# Side-chain requirements for a nanobody against translation initiation factor 1A

The site on translation initiation factor 1A posed a mixed chemical problem. Nonpolar side chains lay among charged residues and exposed backbone, so a binder had to cover greasy surface while satisfying polar groups that would otherwise bond to water. All structures and binding effects described here were predicted, not measured.

Target sequence: MKYQPRNTGDEEQVQRTRTPQKGEVLGVVDQMLGAGRMKVRCTDGKERICSVPGKFKRRLWIKMGMVVLVEPWELKGDERGNIIYRYSRAQTKWLIDNGYMTL

Starting nanobody: EVQLVESGGGVVQPGGSLRLSCAASGFTISRSLMYWYRQAAGIERELIASIGVNGKTTYVDSVKGRFTISRDNSENTMYLQMNSLRAEDTGLYYCAALLDRGRPYSFYWGQGTLVTVSS

Predicted complex (target, then binder):
């Protein structure tokens, strides 16, 4: 188990920061709820209870205050979502500076 | 430390106007992502307007064309000009800022100012 993906995204990826696609929304992790669940305050004005899908679990370590990319669920999508990407501090500053964290 | 203080709320007739103010201290609003939320009785807060670092303003459909968000960097104050007010605009209005204070980012809230639209 010595080979883990290494992501040094800050240096190389600020200019290529992933932006939301159709059906995706940005949010800020506002509270850790336990049991792998987090309350995320999303840029569409909704609060969602979100979790990291199993396929991303080993790559996505989420802490309060991080900006994340949320894929709302097909059912109850205004209330629930999947966290599918985490932004570095530098990527988050880029998103804010470029207007992606507004409505 | 970080403080947001809303003012300008009051009672107004339908069709009337109000200007809300959000005085900020402990940070510089010109470099901050700022929002207006409102909360009607029995409902969760809803985001209604935002202003980005680059000055871009955005609004939810229910207020677009009637509400204007702006800021005065010299007074470190954000405003919400509310025109053509309707009964459904009644609620507690909050300003908010998204700030990096050592927990990459967190929302900071004012205490709110009450707007009542009634005849």
């Amino acid at each position: 188990m010595k080979y883990q993906p290494r992501n040094t995204g800050d240096e190389e990826q600020v200019q290529r920061t992933r932006t939301p696609q159709k059906g995706e929304v940005l949010g800020v992790v506002d509270q850790m709820l336990g049991a792998g669940r987090m309350k995320v305050r999303c840029t569409d004005g909704k609060e969602r209870i979100c979790s990291v899908p199993g396929k991303f679990k080993r790559r996505l370590w989420i802490k309060m205050g991080m900006v994340v990319l949320v894929e709302p669920w097909e059912l109850k999508g205004d209330e629930r979502g999947n966290i599918i990407y985490r932004y570095s501090r530098a990527q988050t500053k880029w998103l804010i500076d470029n207007g992606y964290m507004t409505l | 430390e970080v403080q947001l203080v809303e003012s300008g709320g009051g009672v107004v007739q339908p069709g009337g106007s109000l200007r809300l103010s959000c005085a900020a201290s402990g940070f510089t609003i010109s470099r901050s992502l700022m929002y207006w939320y409102r909360q009607a009785a029995g409902i969760e807060r809803e985001l209604i307007a935002s202003i980005g670092v680059n000055g871009k303003t955005t609004y939810v459909d229910s207020v677009k064309g009637r509400f204007t968000i702006s800021r005065d960097n010299s007074e470190n104050t954000m405003y919400l000009q509310m025109n053509s007010l309707r009964a459904e605009d009644t609620g507690l209005y909050y300003c908010a800022a998204l700030l990096d204070r050592g927990r990459p980012y967190s929302f900071y809230w004012g205490q709110g100012t009450l707007v009542t639209v009634s005849s």

Numbering is sequential along each chain, not by an antibody scheme. Each design was made from the parent sequence, the best found up to that point, and CDR1 to CDR3 denote the nanobody's binding loops.

## Asp100 to Thr

Mutating Asp100 to Thr in CDR3 greatly reduced predicted binding. The aspartate had formed a salt bridge with Arg89 on a target helix. The variant had no reliable placement, plausibly because neutral threonine could not replace that charge pairing.

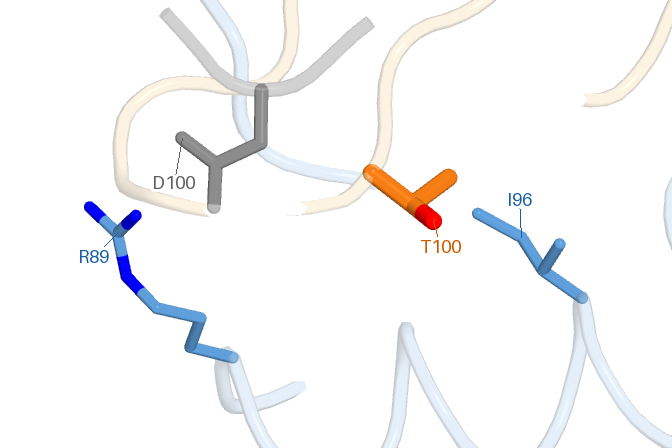
Asp100 to Thr is overlaid on the parent pose, with the old side chain gray, the new orange, and target Arg89 and Ile96 blue. Here and below, any dashes link polar atoms that lie close in one sampled model; the description keeps to bonds found in a majority of the models.

## Leu98 to Asp

With Leu98 to Asp in CDR3, computed binding went down sharply. Leucine had rested against Val28 on a target strand. No dependable complex emerged, and the cost of burying a carboxylate against hydrocarbon was a likely cause.

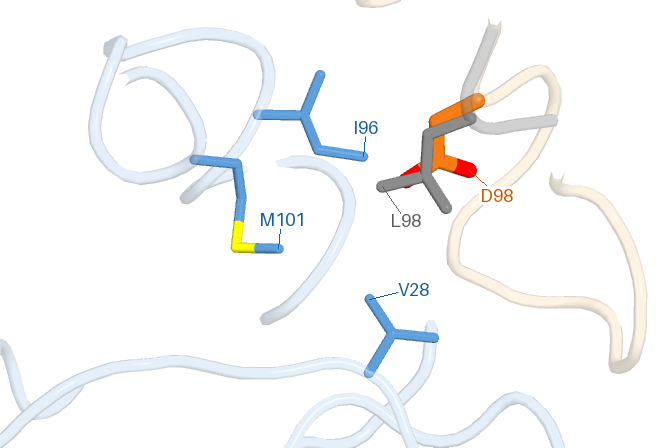
Leu98 to Asp is shown on the parent pose near target Val28, Ile96 and Met101.

## Tyr105 to Thr

The CDR3 mutation Tyr105 to Thr was expected to give a much weaker binder. Tyrosine had covered target Thr92 and Ile96 while its backbone hydrogen-bonded to that of target Gly65. Threonine was probably too short to fill this space, although its placement was uncertain.

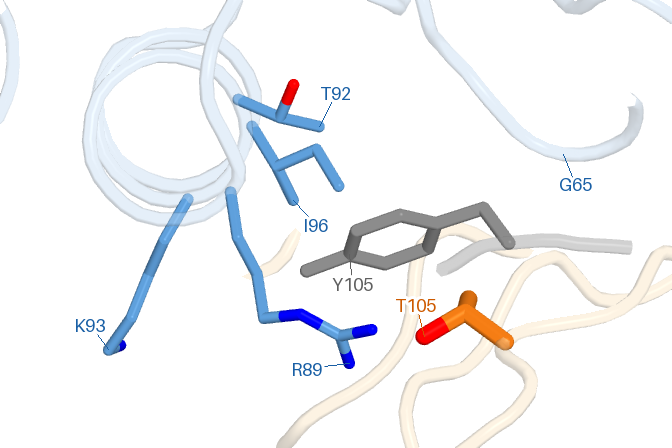
Tyr105 to Thr is superposed beside target Gly65, Thr92 and Ile96.

## Leu33 to Ser and Tyr59 to Phe

Together, Leu33 to Ser in CDR1 and Tyr59 to Phe in CDR2 greatly reduced predicted binding. Leucine had contacted target Ile96 and Met101, whereas tyrosine only grazed target Leu103. Lost nonpolar contact at position 33 was plausible, but the pose was unresolved and neither mutation was isolated.

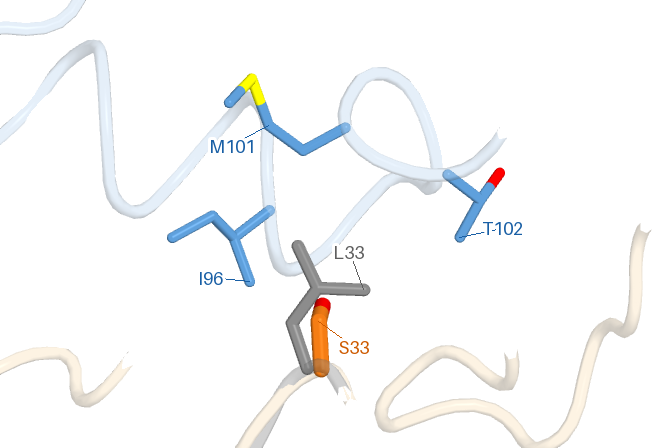
Leu33 to Ser is overlaid near target Ile96, Met101 and Thr102.

## Tyr105 to Arg

Computed binding fell steeply for Tyr105 to Arg in CDR3, and no convincing pose was found. Length alone apparently could not substitute for the ring, since a flexible, charged chain is a poor match for target Thr92 and Ile96.

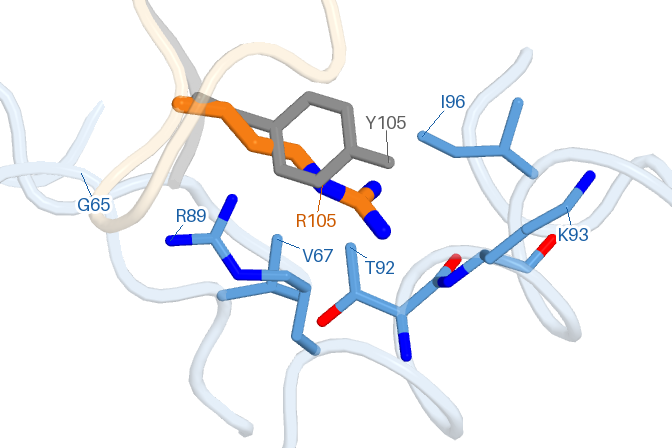
Tyr105 to Arg appears on the parent pose with target Arg89, Thr92, Lys93 and Ile96.

## Arg103 to Asn

Changing Arg103 to Asn in CDR3 strongly reduced predicted binding. Arginine had made no persistent contact with the target, and the variant could not be placed reliably, so the contacts did not explain this result.

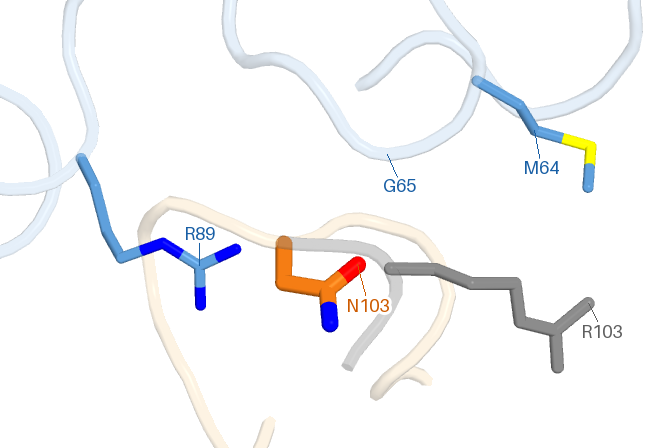
Arg103 to Asn is superposed near target Met64, Gly65 and Arg89.

## Ser50 to Lys and Tyr105 to Thr

A much weaker binder was predicted when Ser50 to Lys in CDR2 accompanied Tyr105 to Thr in CDR3. Serine had touched target Thr102 and hydrogen-bonded to the backbone of target Leu103. The new pose was uncertain, and because Thr105 alone had already been damaging, lysine's contribution could not be judged.

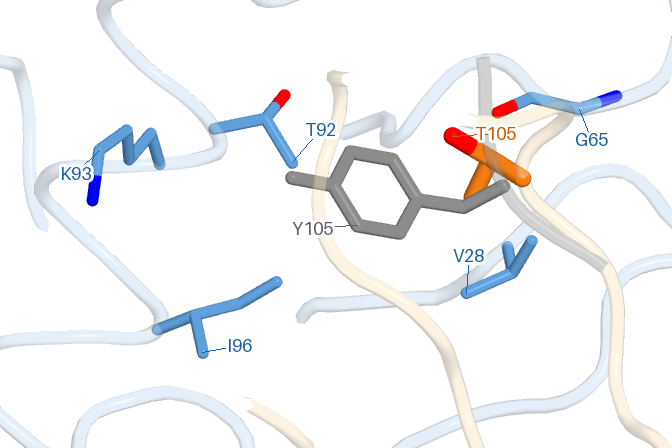
Tyr105 to Thr is overlaid among target Val28, Gly65, Thr92 and Ile96.

## Ser50 to Arg

Ser50 to Arg in CDR2 sent computed binding far down and left no well-defined complex. A small hydroxyl group had fitted beside target Thr102 and Leu103, where arginine was probably too bulky.

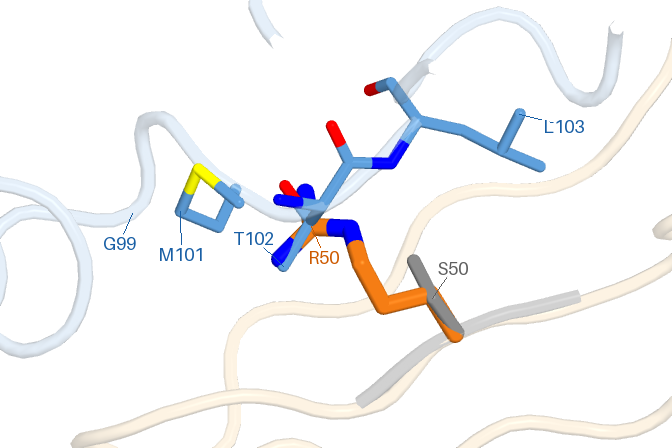
Ser50 to Arg is shown on the parent pose beside target Met101, Thr102 and Leu103.

## Gly102 to Asn and Tyr105 to Phe

Predicted binding was greatly reduced by the CDR3 pair Gly102 to Asn and Tyr105 to Phe. Glycine had lacked a stable target contact, and phenylalanine retained the ring that had met target Thr92 and Ile96. Replacing glycine may have restricted the loop, but without a trustworthy pose the cause remained open.

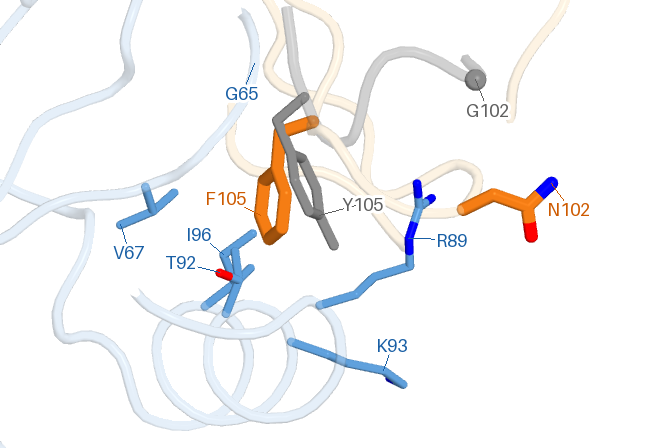
Gly102 to Asn and Tyr105 to Phe are superposed with target Gly65, Thr92 and Ile96.

## Leu98 to Lys and Pro104 to Tyr

Combining Leu98 to Lys with Pro104 to Tyr in CDR3 lowered computed binding severely. Leucine had lain against target Val28, and proline against target Gly65. Either a buried charge or a bulky ring replacing rigid proline could explain why no clear binding mode emerged.

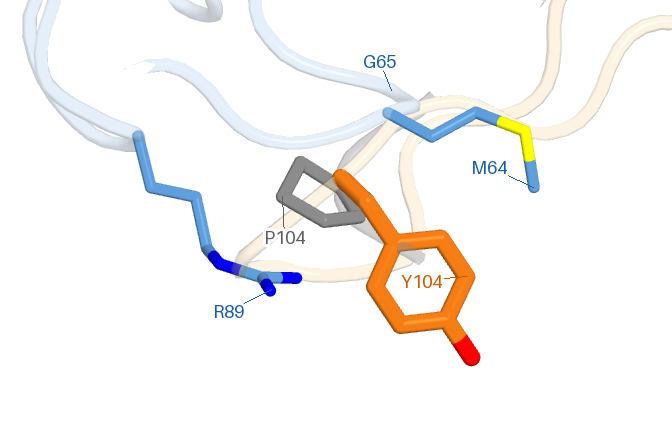
Pro104 to Tyr is overlaid near target Met64, Gly65 and Arg89.

## Leu33 to Gly and Tyr35 to Phe

The design carrying Leu33 to Gly and Tyr35 to Phe in CDR1 was expected to bind far more weakly. It removed both the side chain contacting target Ile96 and Met101 and the hydroxyl bonded to the Met101 backbone. Its pose was unreliable, and either loss could have mattered. The starting nanobody remained the parent sequence.

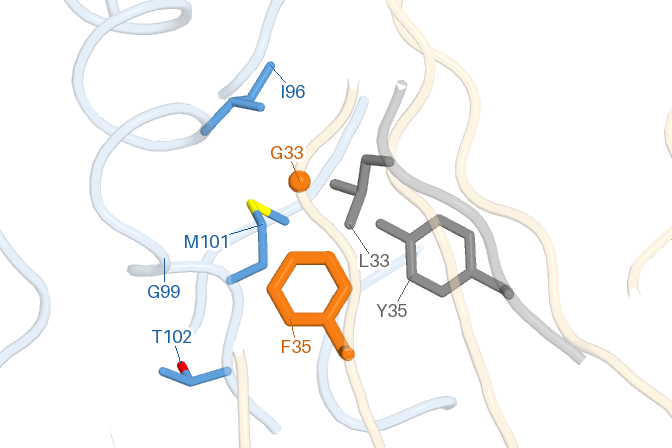
Leu33 to Gly and Tyr35 to Phe appear with target Ile96, Met101 and Thr102.

## Leu33 to Val

With Leu33 to Val in CDR1, predicted binding was greatly improved. Valine kept the contacts with target Ile96 and Met101 and added Thr102. In CDR2, Val53 now met target Asp97, and Lys56 hydrogen-bonded to target Thr102 and the Gly99 backbone. A shorter but still nonpolar side chain may have let these loops settle closer. This design became the parent sequence.

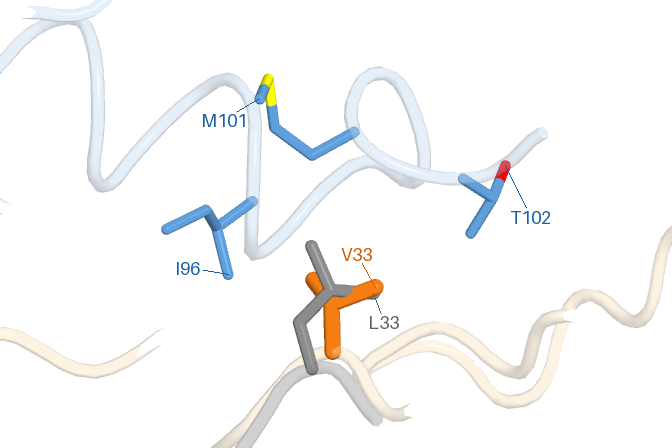
Leu33 to Val is shown with target Ile96, Met101 and Thr102.

## Asp100 to Glu and Pro104 to Ala

Computed binding went up with Asp100 to Glu and Pro104 to Ala in CDR3. Glutamate preserved the salt bridge to target Arg89, while alanine only brushed target Met64 and Gly65, loosening proline's contact with the latter. The longer acid may have reached Arg89 more easily, although this pair did not separate the effects. Both mutations were carried forward.

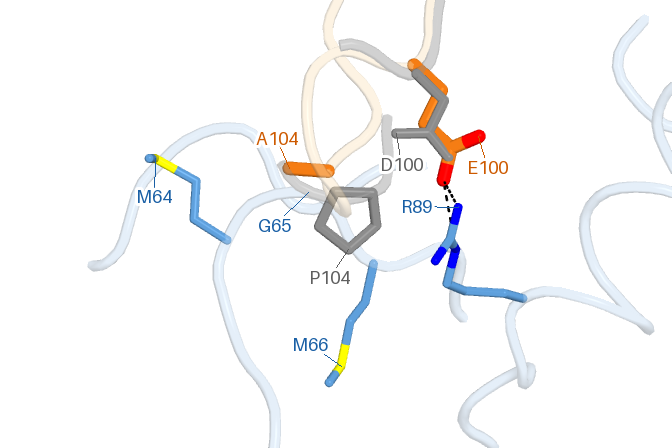
Asp100 to Glu and Pro104 to Ala appear with target Met64, Gly65 and Arg89.

## Arg103 to Lys

Arg103 to Lys in CDR3 left predicted binding essentially unchanged. In this parent sequence, arginine lay against target Arg89 despite their like charges. Lysine reproduced both the contact and the presumed repulsion, and arginine was retained.

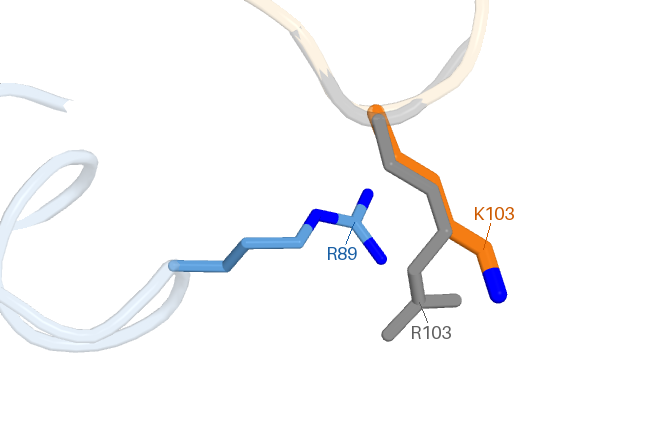
Arg103 to Lys is shown beside target Arg89.

## Glu100 to Asp

Reverting Glu100 to Asp in CDR3 reduced predicted binding. The shorter acid no longer held target Arg89. Binder Val33 lost target Met101 and Thr102, and framework Leu47 lost target Gly45, although binder Tyr35 and Tyr37 gained contacts with target Met101 and Thr43, respectively. Glutamate's reach thus seemed to matter, at least alongside Ala104, and it was kept.

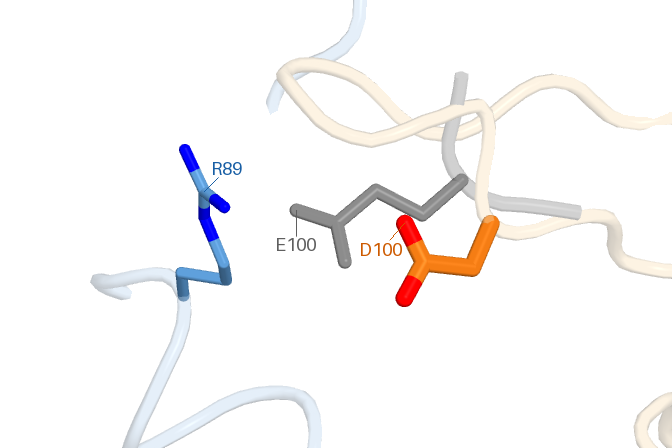
Glu100 to Asp is drawn with target Arg89.

## Tyr105 to Phe

Computed binding stayed about the same after Tyr105 to Phe in CDR3. Phenylalanine maintained the backbone bond to target Gly65 and the contacts with Thr92 and Ile96. Binder Leu98 also reached target Ile96, and Glu100 paired with target Lys93. The hydroxyl appeared dispensable, casting suspicion on Gly102 to Asn in the earlier pair, though that had a different parent sequence. Tyrosine stayed.

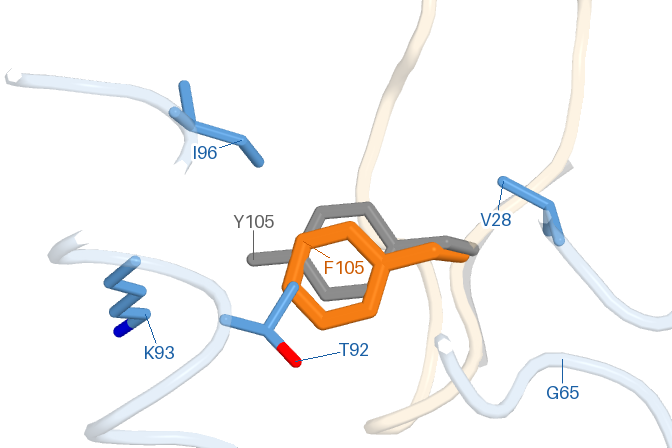
Tyr105 to Phe appears among target Gly65, Thr92, Lys93 and Ile96.

## Ser50 to Lys and Lys56 to Arg

Ser50 to Lys with Lys56 to Arg, both in CDR2, gave a much weaker predicted binder. Lys50 hydrogen-bonded to the target backbone at Thr43, Thr102 and Leu103, but Arg56 merely skimmed the surface, losing the bonds to target Gly99 and Thr102. Binder Tyr35 also lost its bond to target Met101. The new hydrogen bonds apparently did not offset the disrupted ones, and neither mutation was kept.

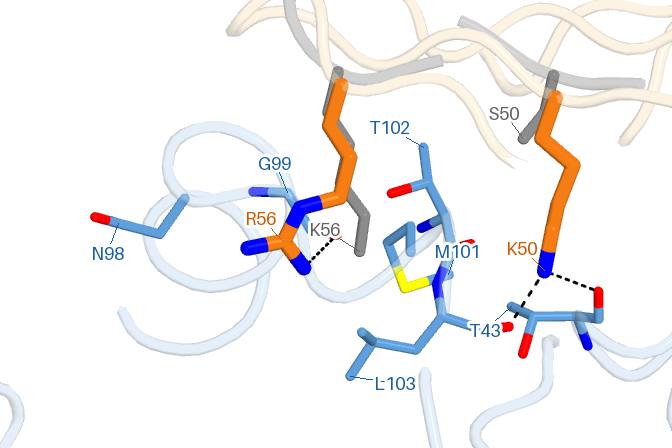
Ser50 to Lys and Lys56 to Arg are shown with target Thr43, Gly99, Thr102 and Leu103.

## Tyr35 to Leu

Predicted binding dropped sharply for Tyr35 to Leu in CDR1. Leucine could not reproduce the hydrogen bond to the target Met101 backbone and made no lasting contact. The nanobody shifted, gaining some contacts elsewhere while its Val33 lost target Met101 and Thr102. Tyrosine, which was retained, probably helped to set the orientation.

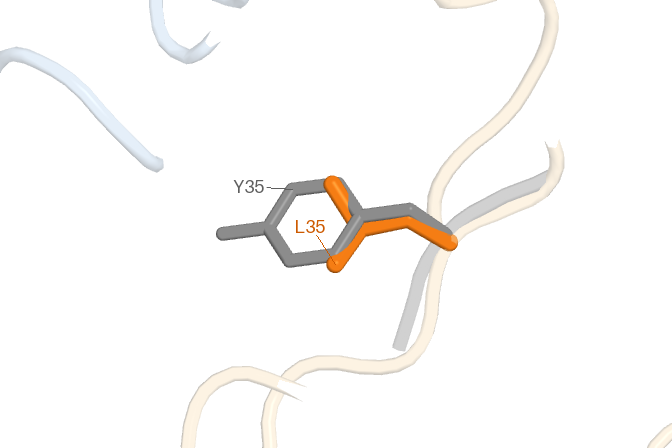
Tyr35 to Leu is shown with the parent nanobody laid onto the new pose.

## The resulting nanobody and the needs of the site

The best design combined Leu33 to Val, Asp100 to Glu and Pro104 to Ala, and was expected to bind much more strongly than the starting nanobody.

Final sequence: EVQLVESGGGVVQPGGSLRLSCAASGFTISRSVMYWYRQAAGIERELIASIGVNGKTTYVDSVKGRFTISRDNSENTMYLQMNSLRAEDTGLYYCAALLERGRAYSFYWGQGTLVTVSS

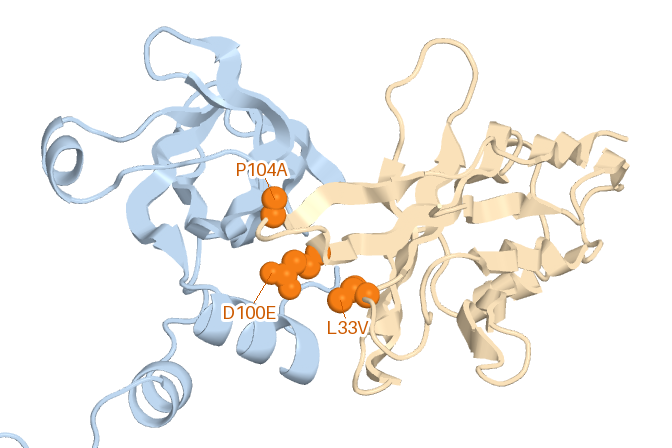
The final complex shows the target in pale blue, the nanobody in pale orange and the mutated side chains as orange spheres.

The predictions favored nonpolar cover for target Val28, Ile96 and Met101, supplied by a compact valine at binder position 33, leucine at 98 and an aromatic ring at 105. Around this patch, they favored hydrogen bonds from binder Tyr35, Ser50 and Lys56 to the target backbone between Gly99 and Leu103, and a glutamate at 100 to reach target Arg89. Binder Leu47, Thr58, Phe107 and Trp109 also lined the interface but were never varied.

Computed binding was best preserved by keeping arginine or lysine at 103 and avoiding charge at 98, threonine or arginine at 105, bulky cations at 50, and the loss of Tyr35 or the acid at 100. Serine or glycine at 33 also looked unfavorable, although each was tried only alongside another mutation.